The target was a KEOPS complex subunit from Thermoplasmatales archaeon SG8-52-4.

Target sequence: MKSFQNRWGEIMDFKCDIIIEFDTDEKVKNVKKSIEVDNFDFVTLKVIGKKLEAHIKAKSISSLLHTLDDYLACISIASNIVD

Starting nanobody, numbered sequentially along the chain: QVQLQESGGGLVQAGGSLRLSCAASGRTDSIISIGWFRQAPGKEREFVAAVYWLTGRTYNADSVKGRFTISRDNAKNTVSLQMNSLKPEDTAVYYCAARAFGPGRGRRYSYWGQGTQVTVSS

In silico complex, binder last:
């Protein structure tokens, strides 16, 4: 198994884009604000209308799954708090 | 804030089994994941296993894969680590740790229990 260098500047082989649509523009903005303070390495967040786009890069499928679990858990909690 | 309390440690012969439990209290509605870590004397603390609240997905370190199973009790704020086929090298203090949502928490395990000793004799 070829190992990738564990540095931020090295090539990332896997990408995942996930889009979650909320009821209102204001909800999306509040959710994004509440979770972005957590410094999600390898995750880029964009708001487009009622949609929150997450663009995720990872060096392995296992790392991608871990990042997705982390992101979705935070989204779930934030969505319940910032109604 | 989250408080964690481990239980279930003890002395066991090689090849035996133990079940550790981690009881969570406080702001448990903010928990992202709970994990187990262990530290043997003179060694660095190492990751053992973790479970995510939302998905129930689990992650195990390679050294314990197939032998240890982490699980969450659906009716309680507890996480268990079932340890089978124990080896002397599994001897360590086992710590329960939690990652929780909130300002300034980062992506690190910020809440730790006091630890429970597991000793595996030959």
């Amino acid at each position: 198994m070829k190992s990738f260098q564990n540095r931020w500047g090295e090539i990332m082989d896997f990408k995942c884009d996930i889009i979650i649509e909320f009821d209102t523009d204001e909800k999306v903005k509040n959710v994004k604000k509440s979770i972005e303070v957590d410094n999600f390495d390898f995750v880029t967040l964009k708001v487009i209308g009622k949609k929150l786009e997450a663009h995720i890069k990872a060096k392995s499928i296992s790392s991608l799954l871990h990042t997705l679990d982390d992101y979705l858990a935070c989204i779930s909690i934030a969505s319940n708090i910032v109604d | 804030q989250v408080q964690l309390q481990e239980s279930g440690g003890g002395l066991v012969q090689a090849g035996g089994s133990l079940r550790l439990s981690c009881a969570a209290s406080g702001r448990t509605d903010s928990i992202i994941s709970i994990g187990w870590f262990r530290q043997a004397p003179g060694k660095e603390r190492e990751f053992v296993a973790a479970v995510y609240w939302l998905t129930g997905r689990t992650y195990n370190a390679d050294s314990v894969k197939g032998r240890f199973t982490i699980s969450r009790d659906n009716a309680k704020n507890t996480v268990s680590l079932q340890m089978n086929s124990l080896k002397p090298e599994d001897t360590a203090v086992y710590y329960c740790a939690a990652r929780a949502f909130g300002p300034g928490r980062g992506r690190r395990y910020s809440y730790w229990g006091q630890g429970t000793q597991v000793t595996v004799s030959s």

All structures and binding changes described here came from a model's assessment of each variant's interface and were not measured.

In the first round, predicted affinity following I32→W/R105→N turned out lower. The changes enlarged a hydrophobic side chain in CDR1 and removed a positive charge from CDR3. Neither version could be placed reliably on the target, so contacts offered no explanation, and the starting design remained the parent.

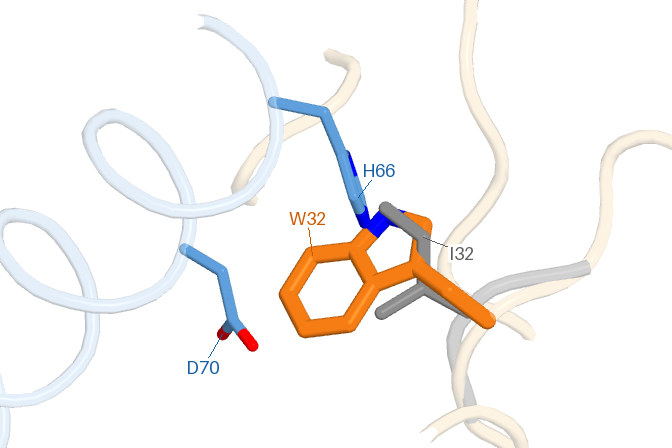
I32→W near target H66 and D70, with the old binder laid onto the new pose, the old side chain in gray, the new in orange and target residues in blue. Dashes in these pictures mark polar contacts in a single prediction; the text follows the consensus of the predictions, so the two can differ.

The Y59→I/F101→M variant's computed affinity was about the same as the parent's. Aromatic rings in CDR2 and CDR3 gave way to non-aromatic hydrophobic side chains, but with the binding position uncertain before and after, the tie said little about either site. The changes were not kept.

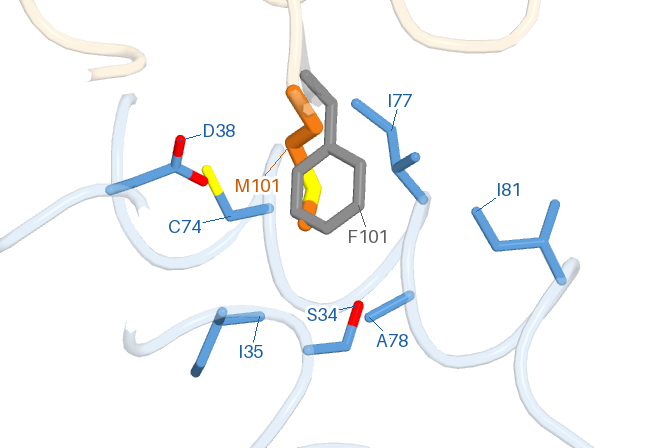
F101→M beside target S34, I35, C74, I77, A78 and I81.

S30→L made for a better predicted binder. The complex now had a credible arrangement, in which the new CDR1 leucine grazed target I77 and I81. A nonpolar side chain plausibly suited these helical isoleucines better than serine did, although so light a contact hardly explained the whole gain. This variant became the parent.

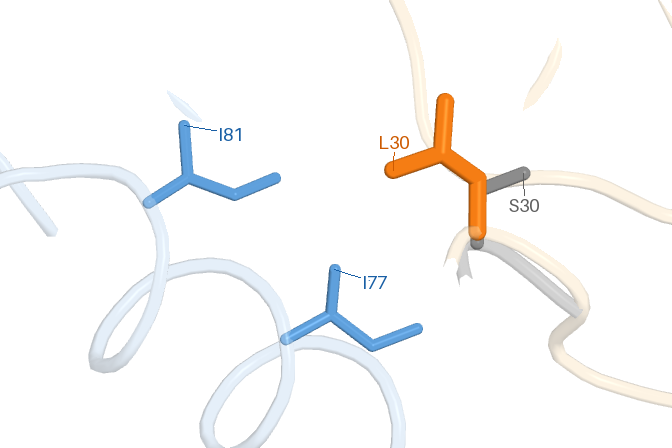
S30→L beside target I77 and I81.

Modelled affinity following L54→F was essentially unchanged. The CDR2 leucine had rested against target S76, whereas phenylalanine also reached L72 and A73, and binder T55 came against target D69. The site evidently had room for a ring, but the broader contact brought no clear benefit, and leucine stayed.

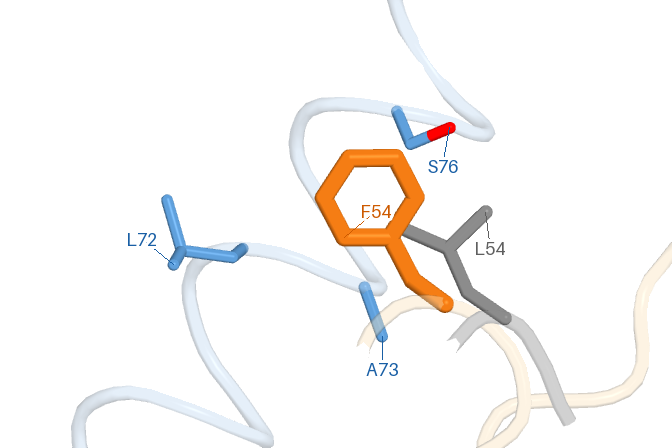
L54→F beside target L72, A73 and S76.

Compared with the parent, F101→I/G106→R appeared to bind more weakly in the model. In CDR3, F101 had occupied a largely hydrophobic patch formed by target S34, I35, C74, I77, A78 and I81, while G106 had no consistent contact. The variant could not be positioned with confidence and was dropped. Isoleucine may have covered the patch poorly, but the bulky, charged arginine could also have been responsible.

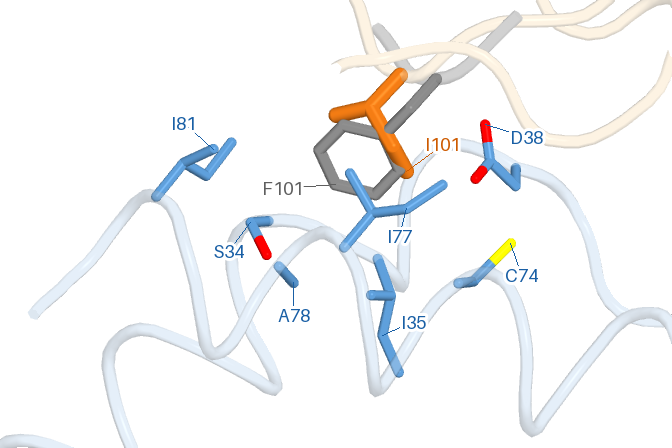
F101→I beside target S34, I35, C74, I77, A78 and I81.

L30→W/R99→E gave a far worse predicted binder and was discarded. L30 had only brushed target I77 and I81, while R99 in CDR3 had formed a salt bridge with target D70; afterwards, no dependable binding position remained. Glutamate would be expected to repel that aspartate, although the charge reversal could not be separated from the added bulk of tryptophan.

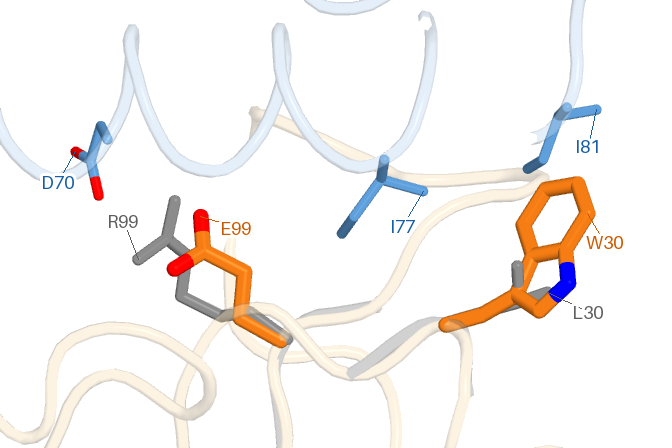
R99→E and L30→W near target D70, I77 and I81, with the variant laid onto the earlier design's pose.

Predicted affinity after Y52→M/G106→L came out lower, and the parent stood. Y52 in CDR2 had lain against target H66, D69 and D70 and hydrogen-bonded to D70, whereas G106 had no lasting partner. The variant's placement was uncertain. Methionine's lack of a hydroxyl was a plausible cause, though the leucine may have contributed.

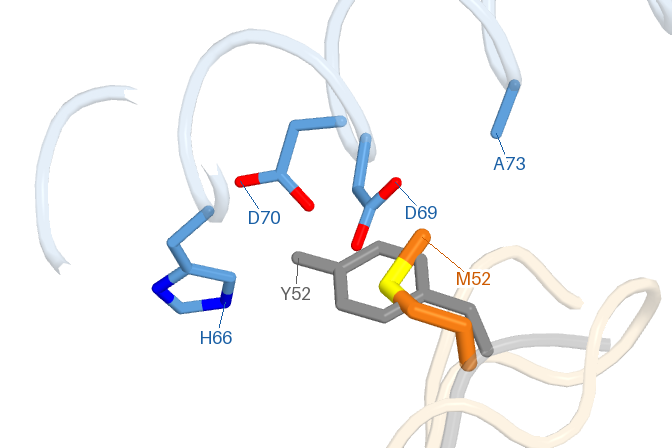
Y52→M beside target H66, D69, D70 and A73.

The G106→P/R107→L variant's computed affinity was higher than the parent's. R107 had touched target D38, F40 and D70, forming a salt bridge with D70, while leucine kept only the F40 contact. Binder R57 also stopped resting against target D69. Proline, like glycine, made no regular contact, so the contacts did not explain the gain. Proline may have stiffened CDR3, or leucine may have suited the aromatic F40, but neither change was tested alone. Both were carried forward.

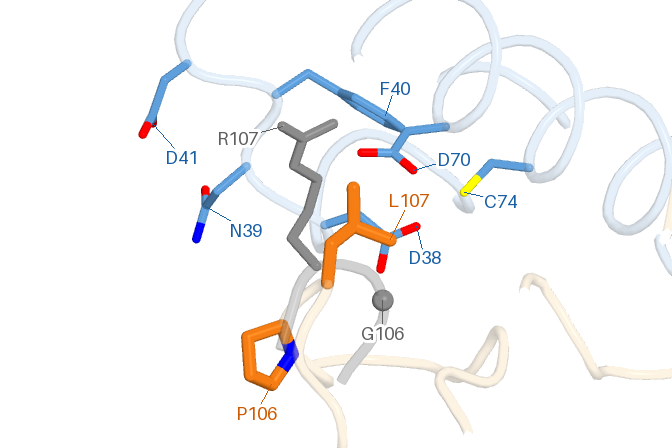
R107→L and G106→P near target D38, F40, D70 and C74.

Y52→R produced a much poorer predicted binder. Tyrosine's contacts with target D69 and D70, including the hydrogen bond to D70, gave way to a complex that could not be modelled reliably. Arginine might seem a natural partner for aspartates, but it was perhaps too long for this site or too close to the binder's other positive charges. The change was not kept.

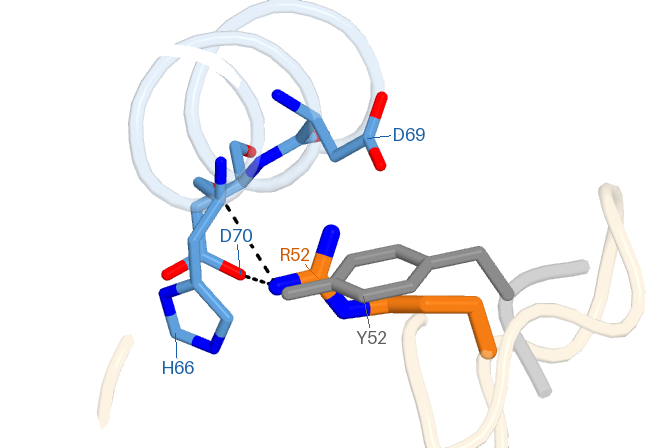
Y52→R beside target H66, D69 and D70.

Modelled affinity following Y52→K proved far lower. Lysine kept the contact with target D69 and replaced tyrosine's hydrogen bond to D70 with a salt bridge. Binder L54 also reached target A73, R105 met target D38, and L107 formed a backbone hydrogen bond with that aspartate. These additions did not account for the decline, but together with the arginine result it suggested that position 52 disfavored long, positively charged side chains. Tyrosine was retained.

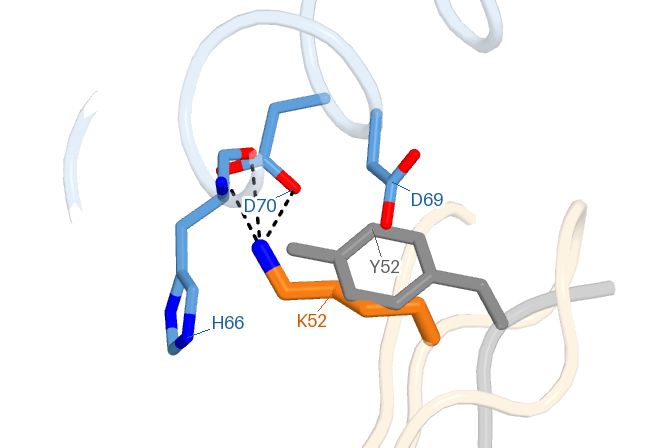
Y52→K beside target H66, D69 and D70.

Relative to the parent, I32→D/R57→K seemed to bind far more weakly in the prediction. I32 had touched target A73, and R57 in CDR2 had lain against target L65 while forming a salt bridge with D69. The variant had no trustworthy placement and was set aside. Aspartate put a negative charge where a nonpolar contact had been, near an acidic stretch of the target, and lysine kept arginine's charge without its reach or hydrogen-bonding geometry. Either could have mattered.

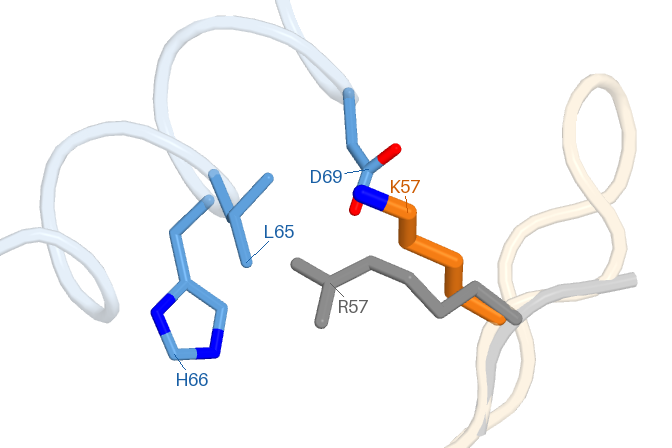
R57→K near target L65, H66 and D69, with the variant laid onto the earlier design's pose.

L30→Y made for a worse binder in the model. Leucine had skimmed target I77 and I81, whereas tyrosine settled against I81 alone. A larger, partly polar ring was presumably a poorer match for this spot despite the firmer contact, and leucine remained.

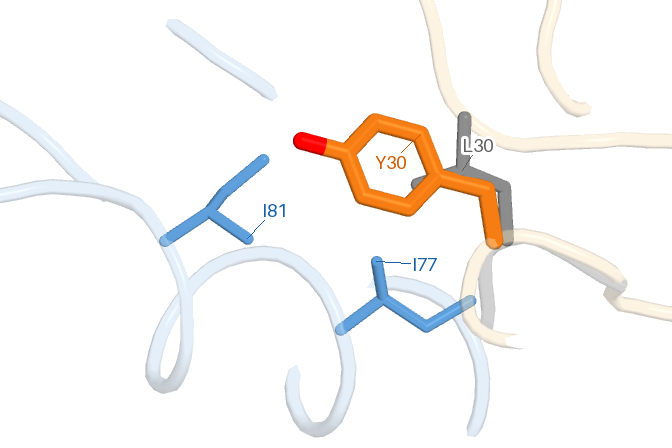
L30→Y beside target I77 and I81.

Predicted affinity following Y52→N turned out far higher. Asparagine preserved tyrosine's contact with target D69 and its hydrogen bond to D70, and added a hydrogen bond to the D69 backbone. Binder I32 now touched target D70, binder S33 hydrogen-bonded to it, and framework F47 met target H66, although R57 left target L65. The short, neutral amide probably let neighboring residues approach the helix while supplying hydrogen bonds, a combination that methionine, arginine and lysine could not offer. This variant became the parent.

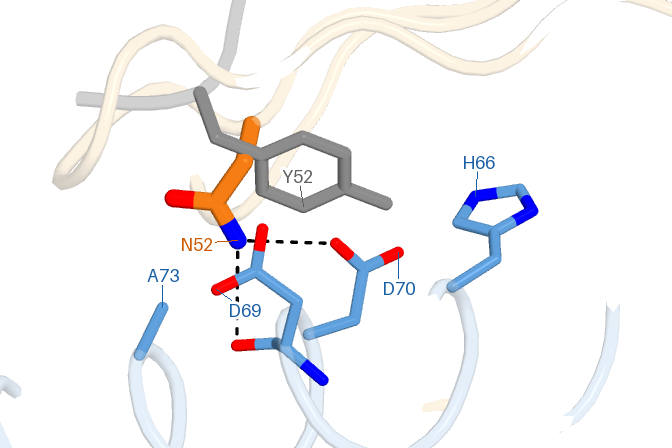
Y52→N beside target H66, D69, D70 and A73.

The computed affinity of A50→Y/L54→I, both in CDR2, was far below the parent's. Alanine had scarcely reached target H66, while tyrosine pressed against H66 and D70 and hydrogen-bonded to D70. Isoleucine added target I77 to leucine's A73 contact, and binder L107 came against D70, but binder N52 lost its hydrogen bond to that aspartate. Tyrosine may have displaced a better-placed partner, though the isoleucine could not be excluded as a cause. Neither change was kept.

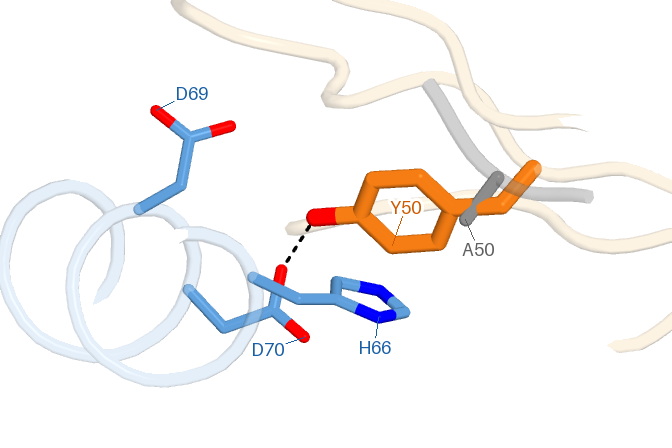
A50→Y beside target H66, D69 and D70.

L30→I yielded a far worse predicted binder. Both isomers only grazed target I77, so the local contact explained little. Farther away, binder F101 and L107 both lost contact with target C74, and L107 picked up D70. Branching closer to the backbone may have altered CDR1 and thereby disturbed the seating of CDR3. The parent was retained.

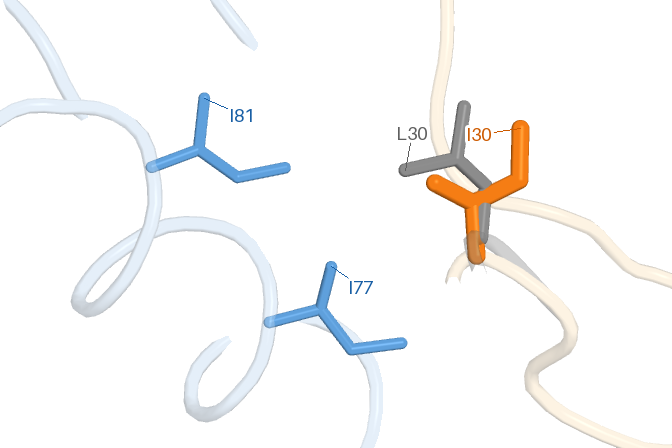
L30→I beside target I77 and I81.

Modelled affinity after L107→I was far lower. In this parent, leucine nestled against target I35, Y71 and C74, whereas isoleucine touched F40 and C74. Binder R99 also ceased to rest against target D70, R105 lost its salt bridge with target D38, and Y109 lost its hydrogen bond to target H66. The different branching appeared to unsettle much of CDR3, and the change was rejected.

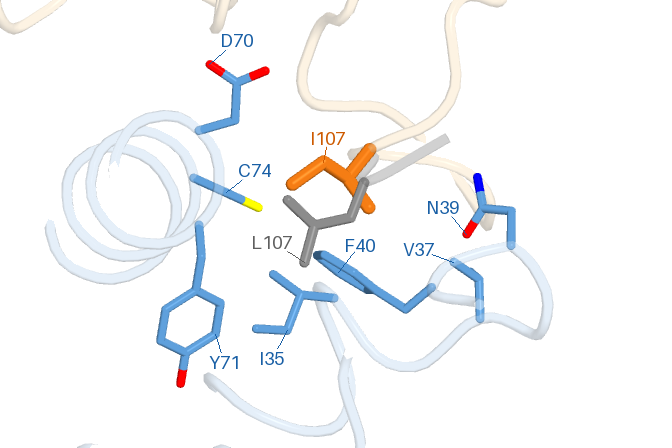
L107→I beside target I35, F40, D70, Y71 and C74.

The best design overall was therefore the parent established in round 13, carrying S30→L/Y52→N/G106→P/R107→L. It had a confidently modelled interface and was predicted to bind far better than the starting nanobody.

Final sequence: QVQLQESGGGLVQAGGSLRLSCAASGRTDLIISIGWFRQAPGKEREFVAAVNWLTGRTYNADSVKGRFTISRDNAKNTVSLQMNSLKPEDTAVYYCAARAFGPGRPLRYSYWGQGTQVTVSS

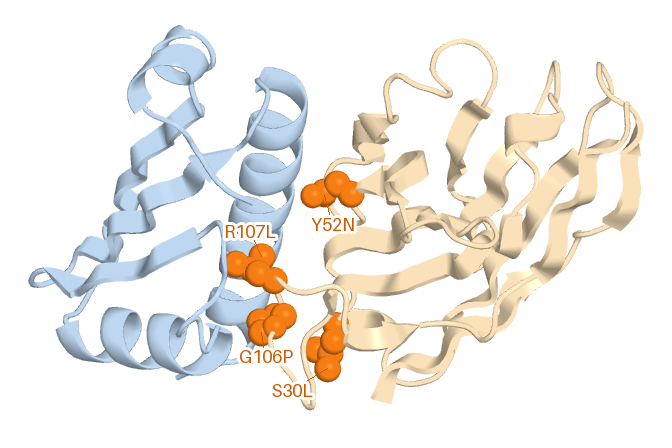
The whole final complex, with the target in pale blue, the binder in pale orange and the side chains that differ from the start as orange spheres.

Taken together, the predictions favored a binder that met the target's acidic helix face with well-placed polar groups. Target D69 and D70 were central: binder N52 hydrogen-bonded to both, T55, R57 and Y59 engaged D69, and S33 and R99 engaged D70. A short, neutral amide served best at position 52, with arginines at 57 and 99 supplying the salt bridges. Around this center, binder F47, Y59 and Y109 met target H66, R105 paired with target D38, and R108 lay against target F40.

The adjoining hydrophobic surface was matched by nonpolar side chains of particular shapes. Binder F101 covered the patch around target C74, I77, A78 and I81, P106 and L107 lay against target I35 and C74, I32 also reached C74, and L54 touched A73, where phenylalanine had been tolerated in an earlier parent. Leucine was preferred at position 30 despite its light contact. The predictions argued against lysine or arginine at 52, tyrosine at 30, and isoleucine at 30 or 107. Less certainly, because the changes came in pairs, they disfavored acidic residues at 32 or 99, lysine at 57, a bulky ring at 50 and isoleucine at 101. Added contacts alone were a poor guide, particularly when they came at the expense of existing interactions with target D70 or C74.